# A nanobody against a HicA family toxin

The starting design is a 113-residue nanobody, numbered sequentially along its chain and modelled against a type II toxin-antitoxin system HicA family toxin from Acidobacteriota.

Target: MSQWPATKARLVKKALFSIGWKKLRQEGTSHMILQHPKHGLYVWAFHDSVEIGPRMMKRIADKTGLTPEDL

Starting design: DVQLVESGGGLVQPGGSLRLSCAASESSIRYDDMAWYRQGPGEQRELVAVIAEDGFPFYADSVKGRFTISRDNAKNMVYLLMSNLRPEDTAVYYCNRLTNGPWGQGTQVTVSS

Folding the sequences together gives this model.
């Protein structure tokens, strides 16, 4: 069983906000820089309807501090 | 870990241009969002520009319209083209990933008459 299920980008973004990430800057409809006081900066570029697969979820988690319990 | 070497700085008159280079080694930067930062005398390091993994650029308001960030993944390079330089752009410029990591020595840009 994968620890990171495929997950809609909208839900992942909501989870990032719930653990303290905030939008620092929005450019257009598809790119924004997120900021976290502990983890730094992260570029979010997924459309809300995209389903993010398990490997990409792990990459996101490694850079953002997201855990499976946060989803 | 990635090693990053900045170059291309120098002394330039107001209104002038410079192109900074960031050579990455030991690891590919292909999957990283990359950034240029700068630190003026007695100041905190500040973000200047970001180039996302997909090539999308972001700029600090103070440099928008004057600076252009770019990347060449095949050469493992990031660039900052600086135009219409002003004395307040004087700083040591550093390249890094968006996550905190070891800083290189940077490259000095001095804009003076």
């Amino acid at each position: 069983m994968s620890q990171w299920p495929a997950t809609k980008a909208r839900l992942v973004k909501k989870a990032l906000f719930s653990i303290g990430w905030k939008k620092l800057r929005q450019e257009g409809t598809s790119h924004m820089i997120l900021q976290h006081p502990k983890h730094g900066l992260y570029v979010w570029a997924f459309h809300d309807s995209v389903e993010i697969g398990p490997r990409m979820m792990k990459r996101i988690a490694d850079k953002t501090g997201l855990t499976p319990e946060d989803l | 870990d990635v090693q990053l070497v900045e170059s291309g700085g120098g002394l330039v008159q107001p209104g002038g241009s410079l192109r900074l280079s960031c050579a990455a080694s030991e690891s590919s930067i292909r999957y990283d969002d990359m950034a240029w930062y700068r630190q003026g005398p007695g100041e905190q390091r500040e973000l200047v520009a970001v180039i996302a993994e997909d090539g999308f650029p972001f700029y600090a308001d103070s440099v928008k319209g004057r600076f252009t960030i770019s990347r060449d993944n095949a050469k493992n390079m990031v660039y900052l083209l600086m135009s219409n330089l002003r004395p307040e752009d004087t700083a040591v410029y550093y390249c890094n990933r968006l996550t905190n990591g070891p800083w290189g020595q940077g490259t000095q840009v001095t804009v003076s008459s």

The binder's CDR2 lies across the target's strands, touching R25, E27, H31, M32, I33 and V43. CDR3 rests on target L41 and Y42, while CDR1 reaches R59 and K63 on a target helix. All structures and binding changes here are computed, not measured in the lab.

## CDR3 and the strand around target L41

The first candidate is L98M+T99P. Binder L98 packs against target L41 and Y42, while T99 has no steady contact. Predicted binding rises, and this becomes the running best. M98 also reaches target V43, while P99 rests on target G40 and K63 and forms a backbone hydrogen bond with L41. Proline's ring may hold the loop in a suitable shape, though neither mutation is tested alone.

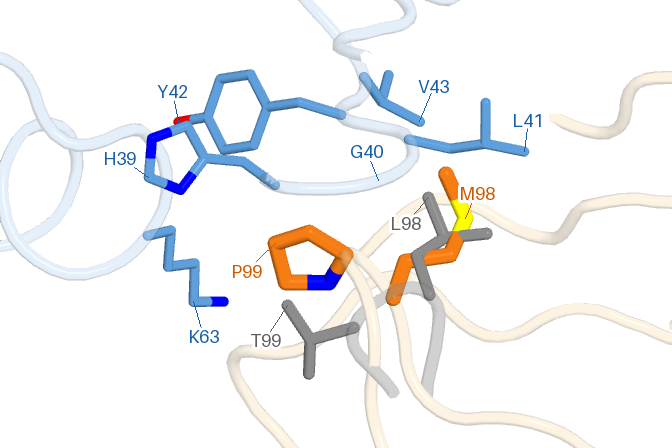
L98M+T99P beside target L41, Y42, V43 and K63, with old side chains gray, new ones orange and target residues blue. Each close-up shows one of several predicted models, with close polar atoms joined by dashes; some don't hold up in repeat predictions, and the text doesn't count them.

F56M+P99R replaces that proline along with F56, which lies against target E27 and H31. Modelled engagement is reduced relative to the running best. M56 keeps only target H31, R99 merely grazes the target, and the backbone bond to target L41 passes to M98. A flexible, positive arginine may sit poorly near target K63.

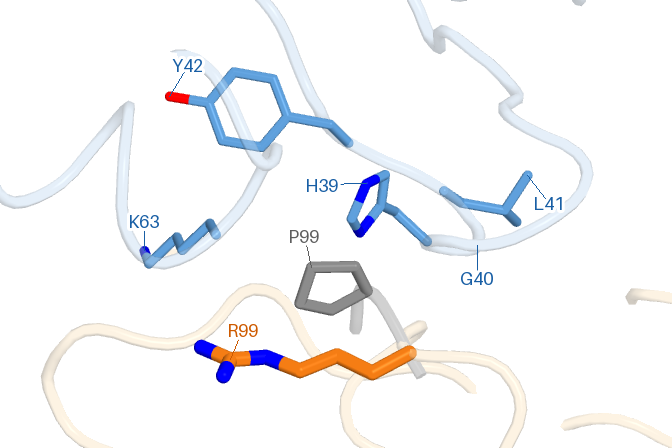
P99R beside target H39, G40, L41 and K63.

## CDR1 and CDR2, from helix to strands

Consider D32N, which removes the charge from an aspartate salt-bridged to target K63. Predicted affinity is raised, and the mutation is carried forward. N32 hardly meets K63, binder A52 now touches target V43, and M98 loses V43. These contacts do not clearly explain the gain, but the salt bridge appears dispensable.

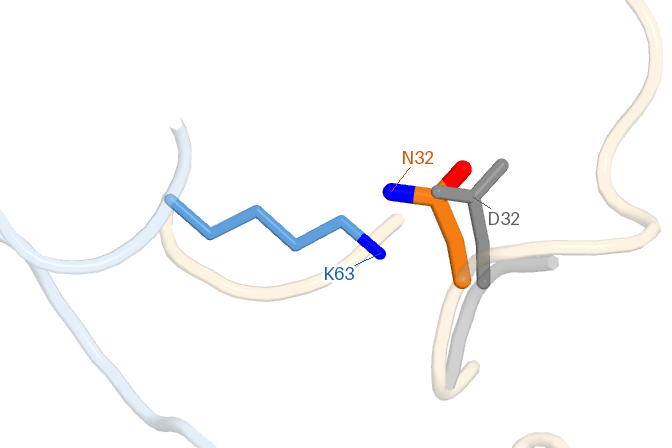
D32N beside target K63.

A52I+F56V+P99L alters the alanine on target V43, the ring on target E27 and H31, and the proline bonded to target L41. In silico, affinity declines sharply, and no reliable pose emerges. Crowding at 52, lost surface at 56 or a looser CDR3 could each contribute.

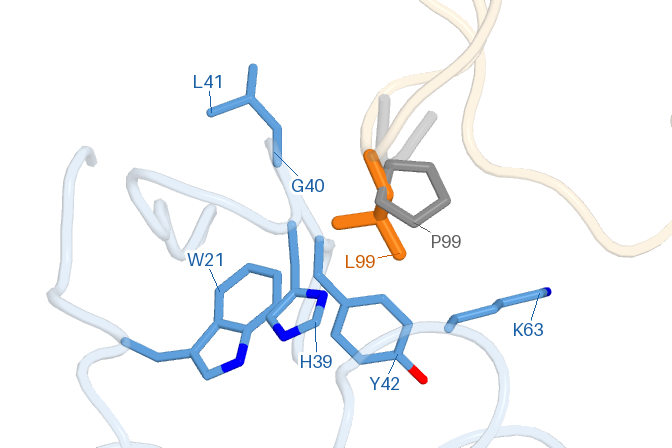
P99L laid onto the earlier design's pose, near target G40, L41 and K63.

In V50I+D54N+F58I, the original V50 touches target I33, D54 hydrogen-bonds to target H31, and F58 spans target E27, H31, M32, I33 and V43. Predicted binding moves downward. I50 adds target V43, but N54 loses the hydrogen bond and I58 retains only target E27 and I33. A branched side chain probably cannot cover this patch as a flat ring does.

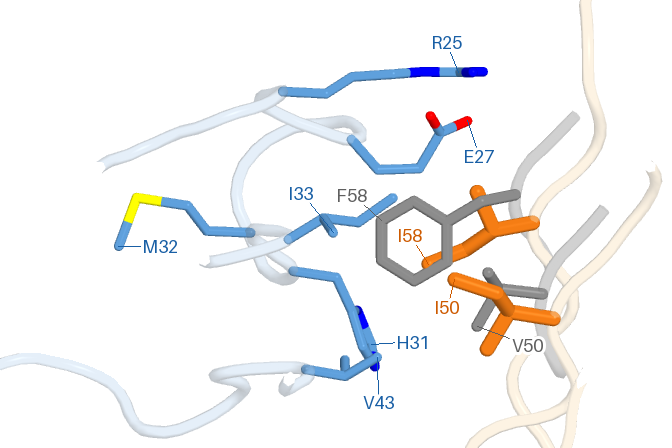
F58I+V50I among target E27, H31, M32, I33 and V43.

F56S+Y59Q replaces the ring on target E27 and H31, plus a tyrosine whose backbone bonds to target R25. Computed binding deteriorates greatly, leaving no trustworthy pose. Glutamine could still make a backbone bond, so lost packing at 56 is a plausible, unproven cause.

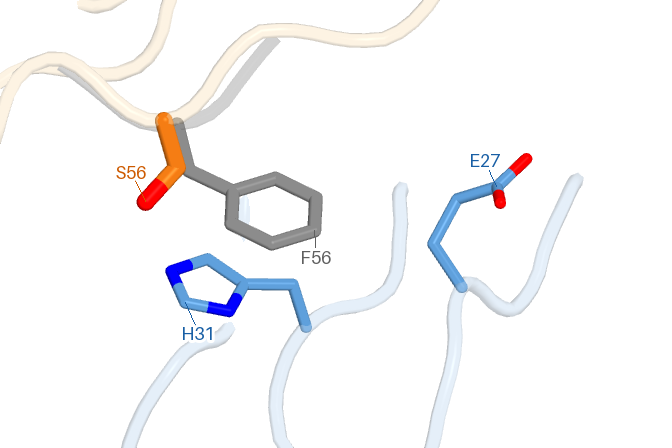
F56S laid onto the earlier design's pose, beside target E27 and H31.

## CDR1 and the target helix

Y31H changes a binder tyrosine that leans on target R59 and bonds through its backbone to target K63. Predicted binding stays level, so the running best is unchanged. The new histidine hydrogen-bonds to R59 and keeps the backbone bond, apparently an even trade.

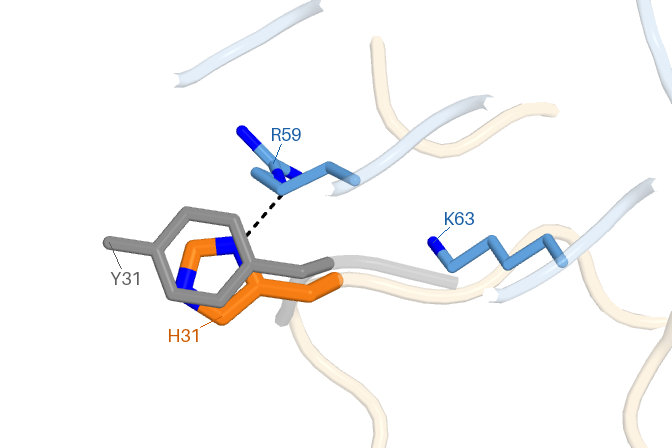
Y31H beside target R59 and K63.

Y31W puts a larger ring in place of the same tyrosine, next to target R59 and K63. Modelled engagement is comparable to the running best, and Y31 stays. Tryptophan reproduces the tyrosine's contacts, suggesting that extra ring area finds nothing more to cover.

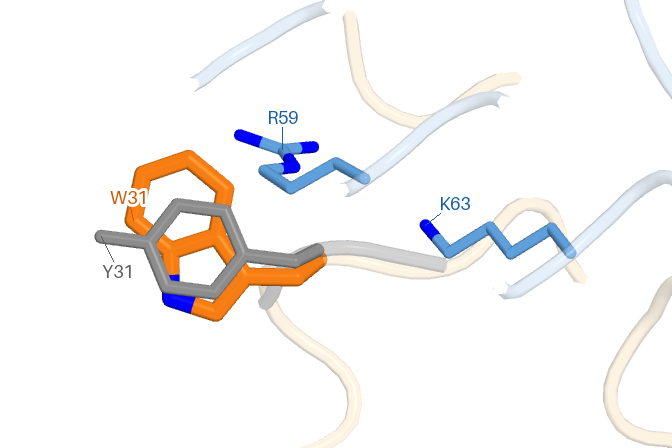
Y31W beside target R59 and K63.

Now take R30K+Y31W, which pairs that swap with a change at R30, a binder residue without steady target contact. Predicted affinity is neither raised nor lowered, and neither mutation is kept. K30 also stays clear of the target, while W31 behaves as before.

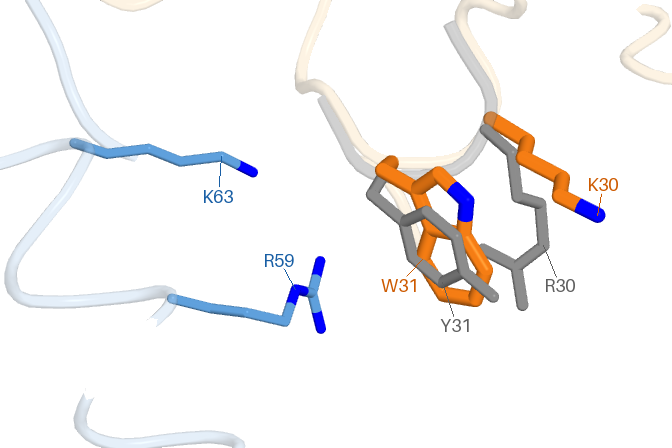
Y31W+R30K near target R59 and K63.

## The surface around target V43

D33S+F58Y+P99G changes an aspartate that touches target V43 and bonds to its backbone, the ring spanning the target's strands, and the proline at target L41. In silico, affinity falls far below the running best, with no dependable pose. Serine's shorter reach, tyrosine's hydroxyl and glycine's flexibility are all possible causes.

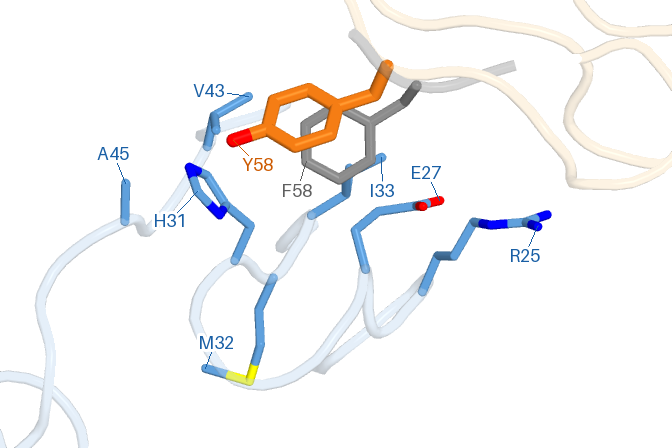
F58Y among target E27, H31, M32, I33 and V43.

F56A+F58N removes both phenylalanines, which share target E27 and H31, with F58 extending to M32, I33 and V43. The predicted direction is steeply downward, and the model cannot place the binder with confidence. Such small side chains probably leave much of this surface uncovered.

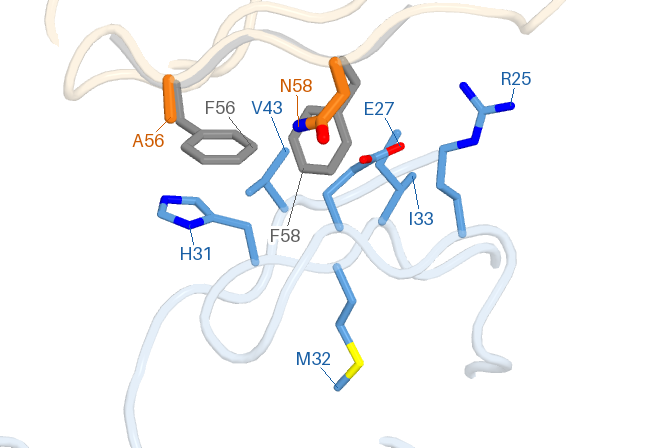
F58N+F56A laid onto the earlier design's pose, near target E27, H31, I33 and V43.

A52L enlarges only the alanine resting on target V43. Computed binding deteriorates severely, again without a reliable pose. Here one mutation is responsible, and the likely reason is lack of room, which also fits the earlier candidate containing A52I.

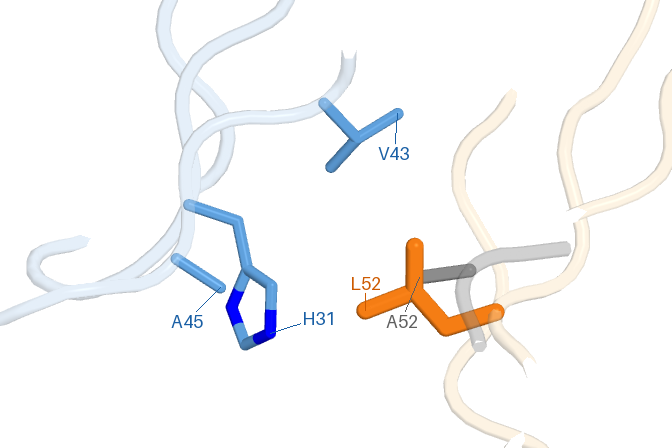
A52L beside target H31, V43 and A45.

## The loop around target H39 and the neighboring strands

In S28T+M98L+N100Q, the original S28 has no steady contact, M98 lies on target L41 and Y42, and N100 touches target H39 and bonds to its backbone. Predicted binding rises, giving a new running best. T28 stays off the target and the restored L98 touches only L41. Q100 still rests on H39 but bonds to the backbone of target K38. Glutamine's longer reach may suit this loop, though its contribution is not isolated.

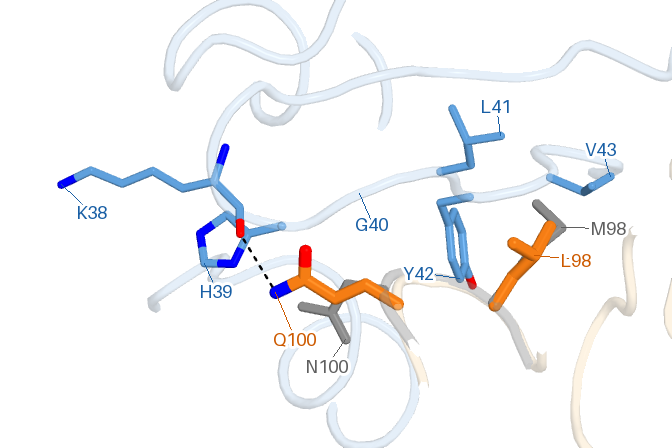
N100Q+M98L beside target K38, H39, L41 and Y42.

F58Y+Q100A adds a hydroxyl to the ring spanning the target's strands and removes the amide bonded to target K38. Modelled engagement is greatly reduced. Y58 keeps only target E27 and I33, A100 scarcely reaches the loop, and binder V50 and Y59 lose their contacts. The hydroxyl may displace the ring from a snug site, while alanine's side chain cannot hydrogen-bond.

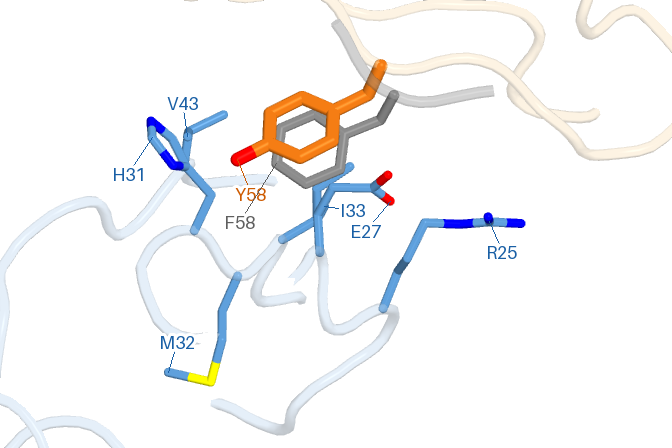
F58Y among target R25, E27, H31, I33 and V43.

Consider E53T+F56D, replacing a glutamate salt-bridged to target R59 and the ring on target E27 and H31. Predicted affinity is much lower, and the binder adopts a different pose. T53 only brushes target R25, and D56 has no steady contact. Losing the bridge and bringing a negative charge toward target E27 could both disfavor the original pose.

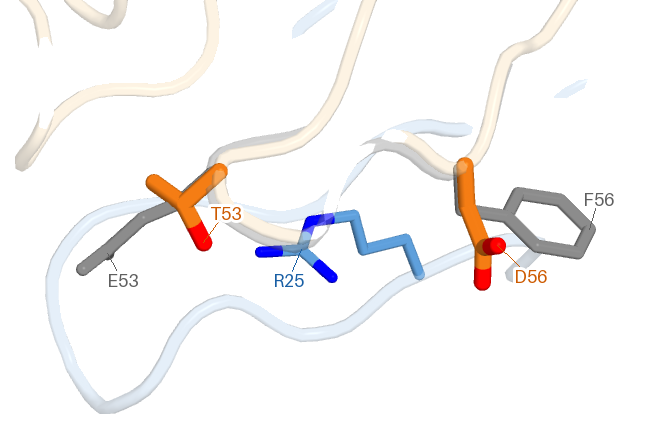
F56D+E53T near target R25, with the old binder laid onto the new pose.

F56Y+P99T+Q100N alters the same ring, the proline at target L41 and K63, and the glutamine at target K38 and H39. In silico, affinity declines steeply. Y56 preserves the ring's contacts, but T99 and N100 have no steady ones, which points toward CDR3. L98 takes over the backbone bond to target L41, and D33 loses its bond to target V43.

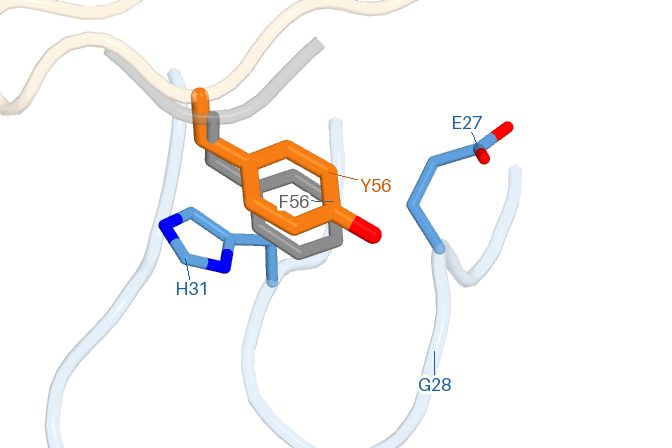
F56Y beside target E27, G28 and H31.

N32D+P99T+Q100N makes those same changes at the proline and glutamine, and restores aspartate where N32 grazes target K63. Predicted binding heads sharply downward. D32 forms no salt bridge, T99 and N100 only skim the target loop, and the bonds involving L98 and D33 change as before. The repeated pattern suggests that P99 and Q100 help position CDR3.

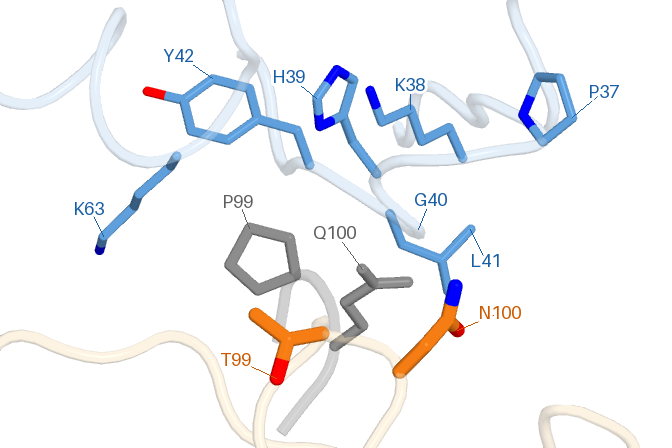
Q100N+P99T near target K38, H39, L41 and K63.

## What the target wants from a binder

The best design overall carries S28T+D32N+T99P+N100Q relative to the start. It has a confidently modelled interface and is predicted to bind far better.

Best design: DVQLVESGGGLVQPGGSLRLSCAASESTIRYNDMAWYRQGPGEQRELVAVIAEDGFPFYADSVKGRFTISRDNAKNMVYLLMSNLRPEDTAVYYCNRLPQGPWGQGTQVTVSS

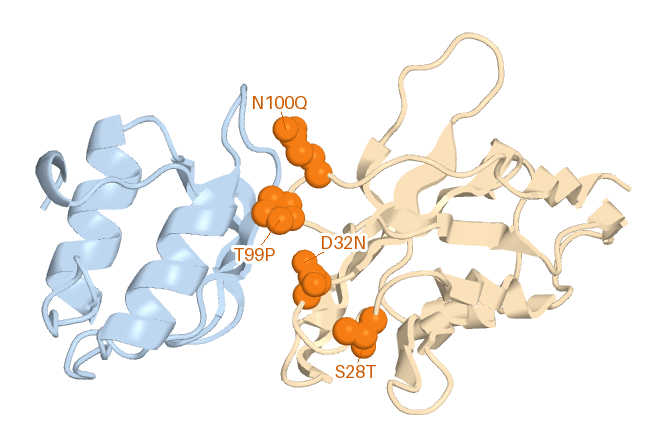
The whole final complex, with the target pale blue, the binder pale orange and side chains that differ from the start as orange spheres.

On the target's strands, the predictions favor phenylalanines at binder positions 56 and 58, covering target E27, H31, M32, I33 and V43. Every candidate replacing either fares worse, although each also carries other mutations. Beside target V43, they favor a small alanine at 52.

In CDR3, they favor proline at 99, with its backbone bonded to target L41, and glutamine at 100, reaching the backbone of target K38. Leucine and methionine at 98 both appear in improved designs.

Near the helix, they favor neutral asparagine at 32 and accept tyrosine, histidine or tryptophan at 31. The best design also retains polar links from binder D33 to target V43, E53 to R59, D54 to H31 and D61 to R25, none tested alone.

The predictions argue against bulk at 52, small or charged side chains in place of the CDR2 phenylalanines, probably a hydroxyl on the ring at 58, and giving up the CDR3 proline or shortening its neighboring glutamine.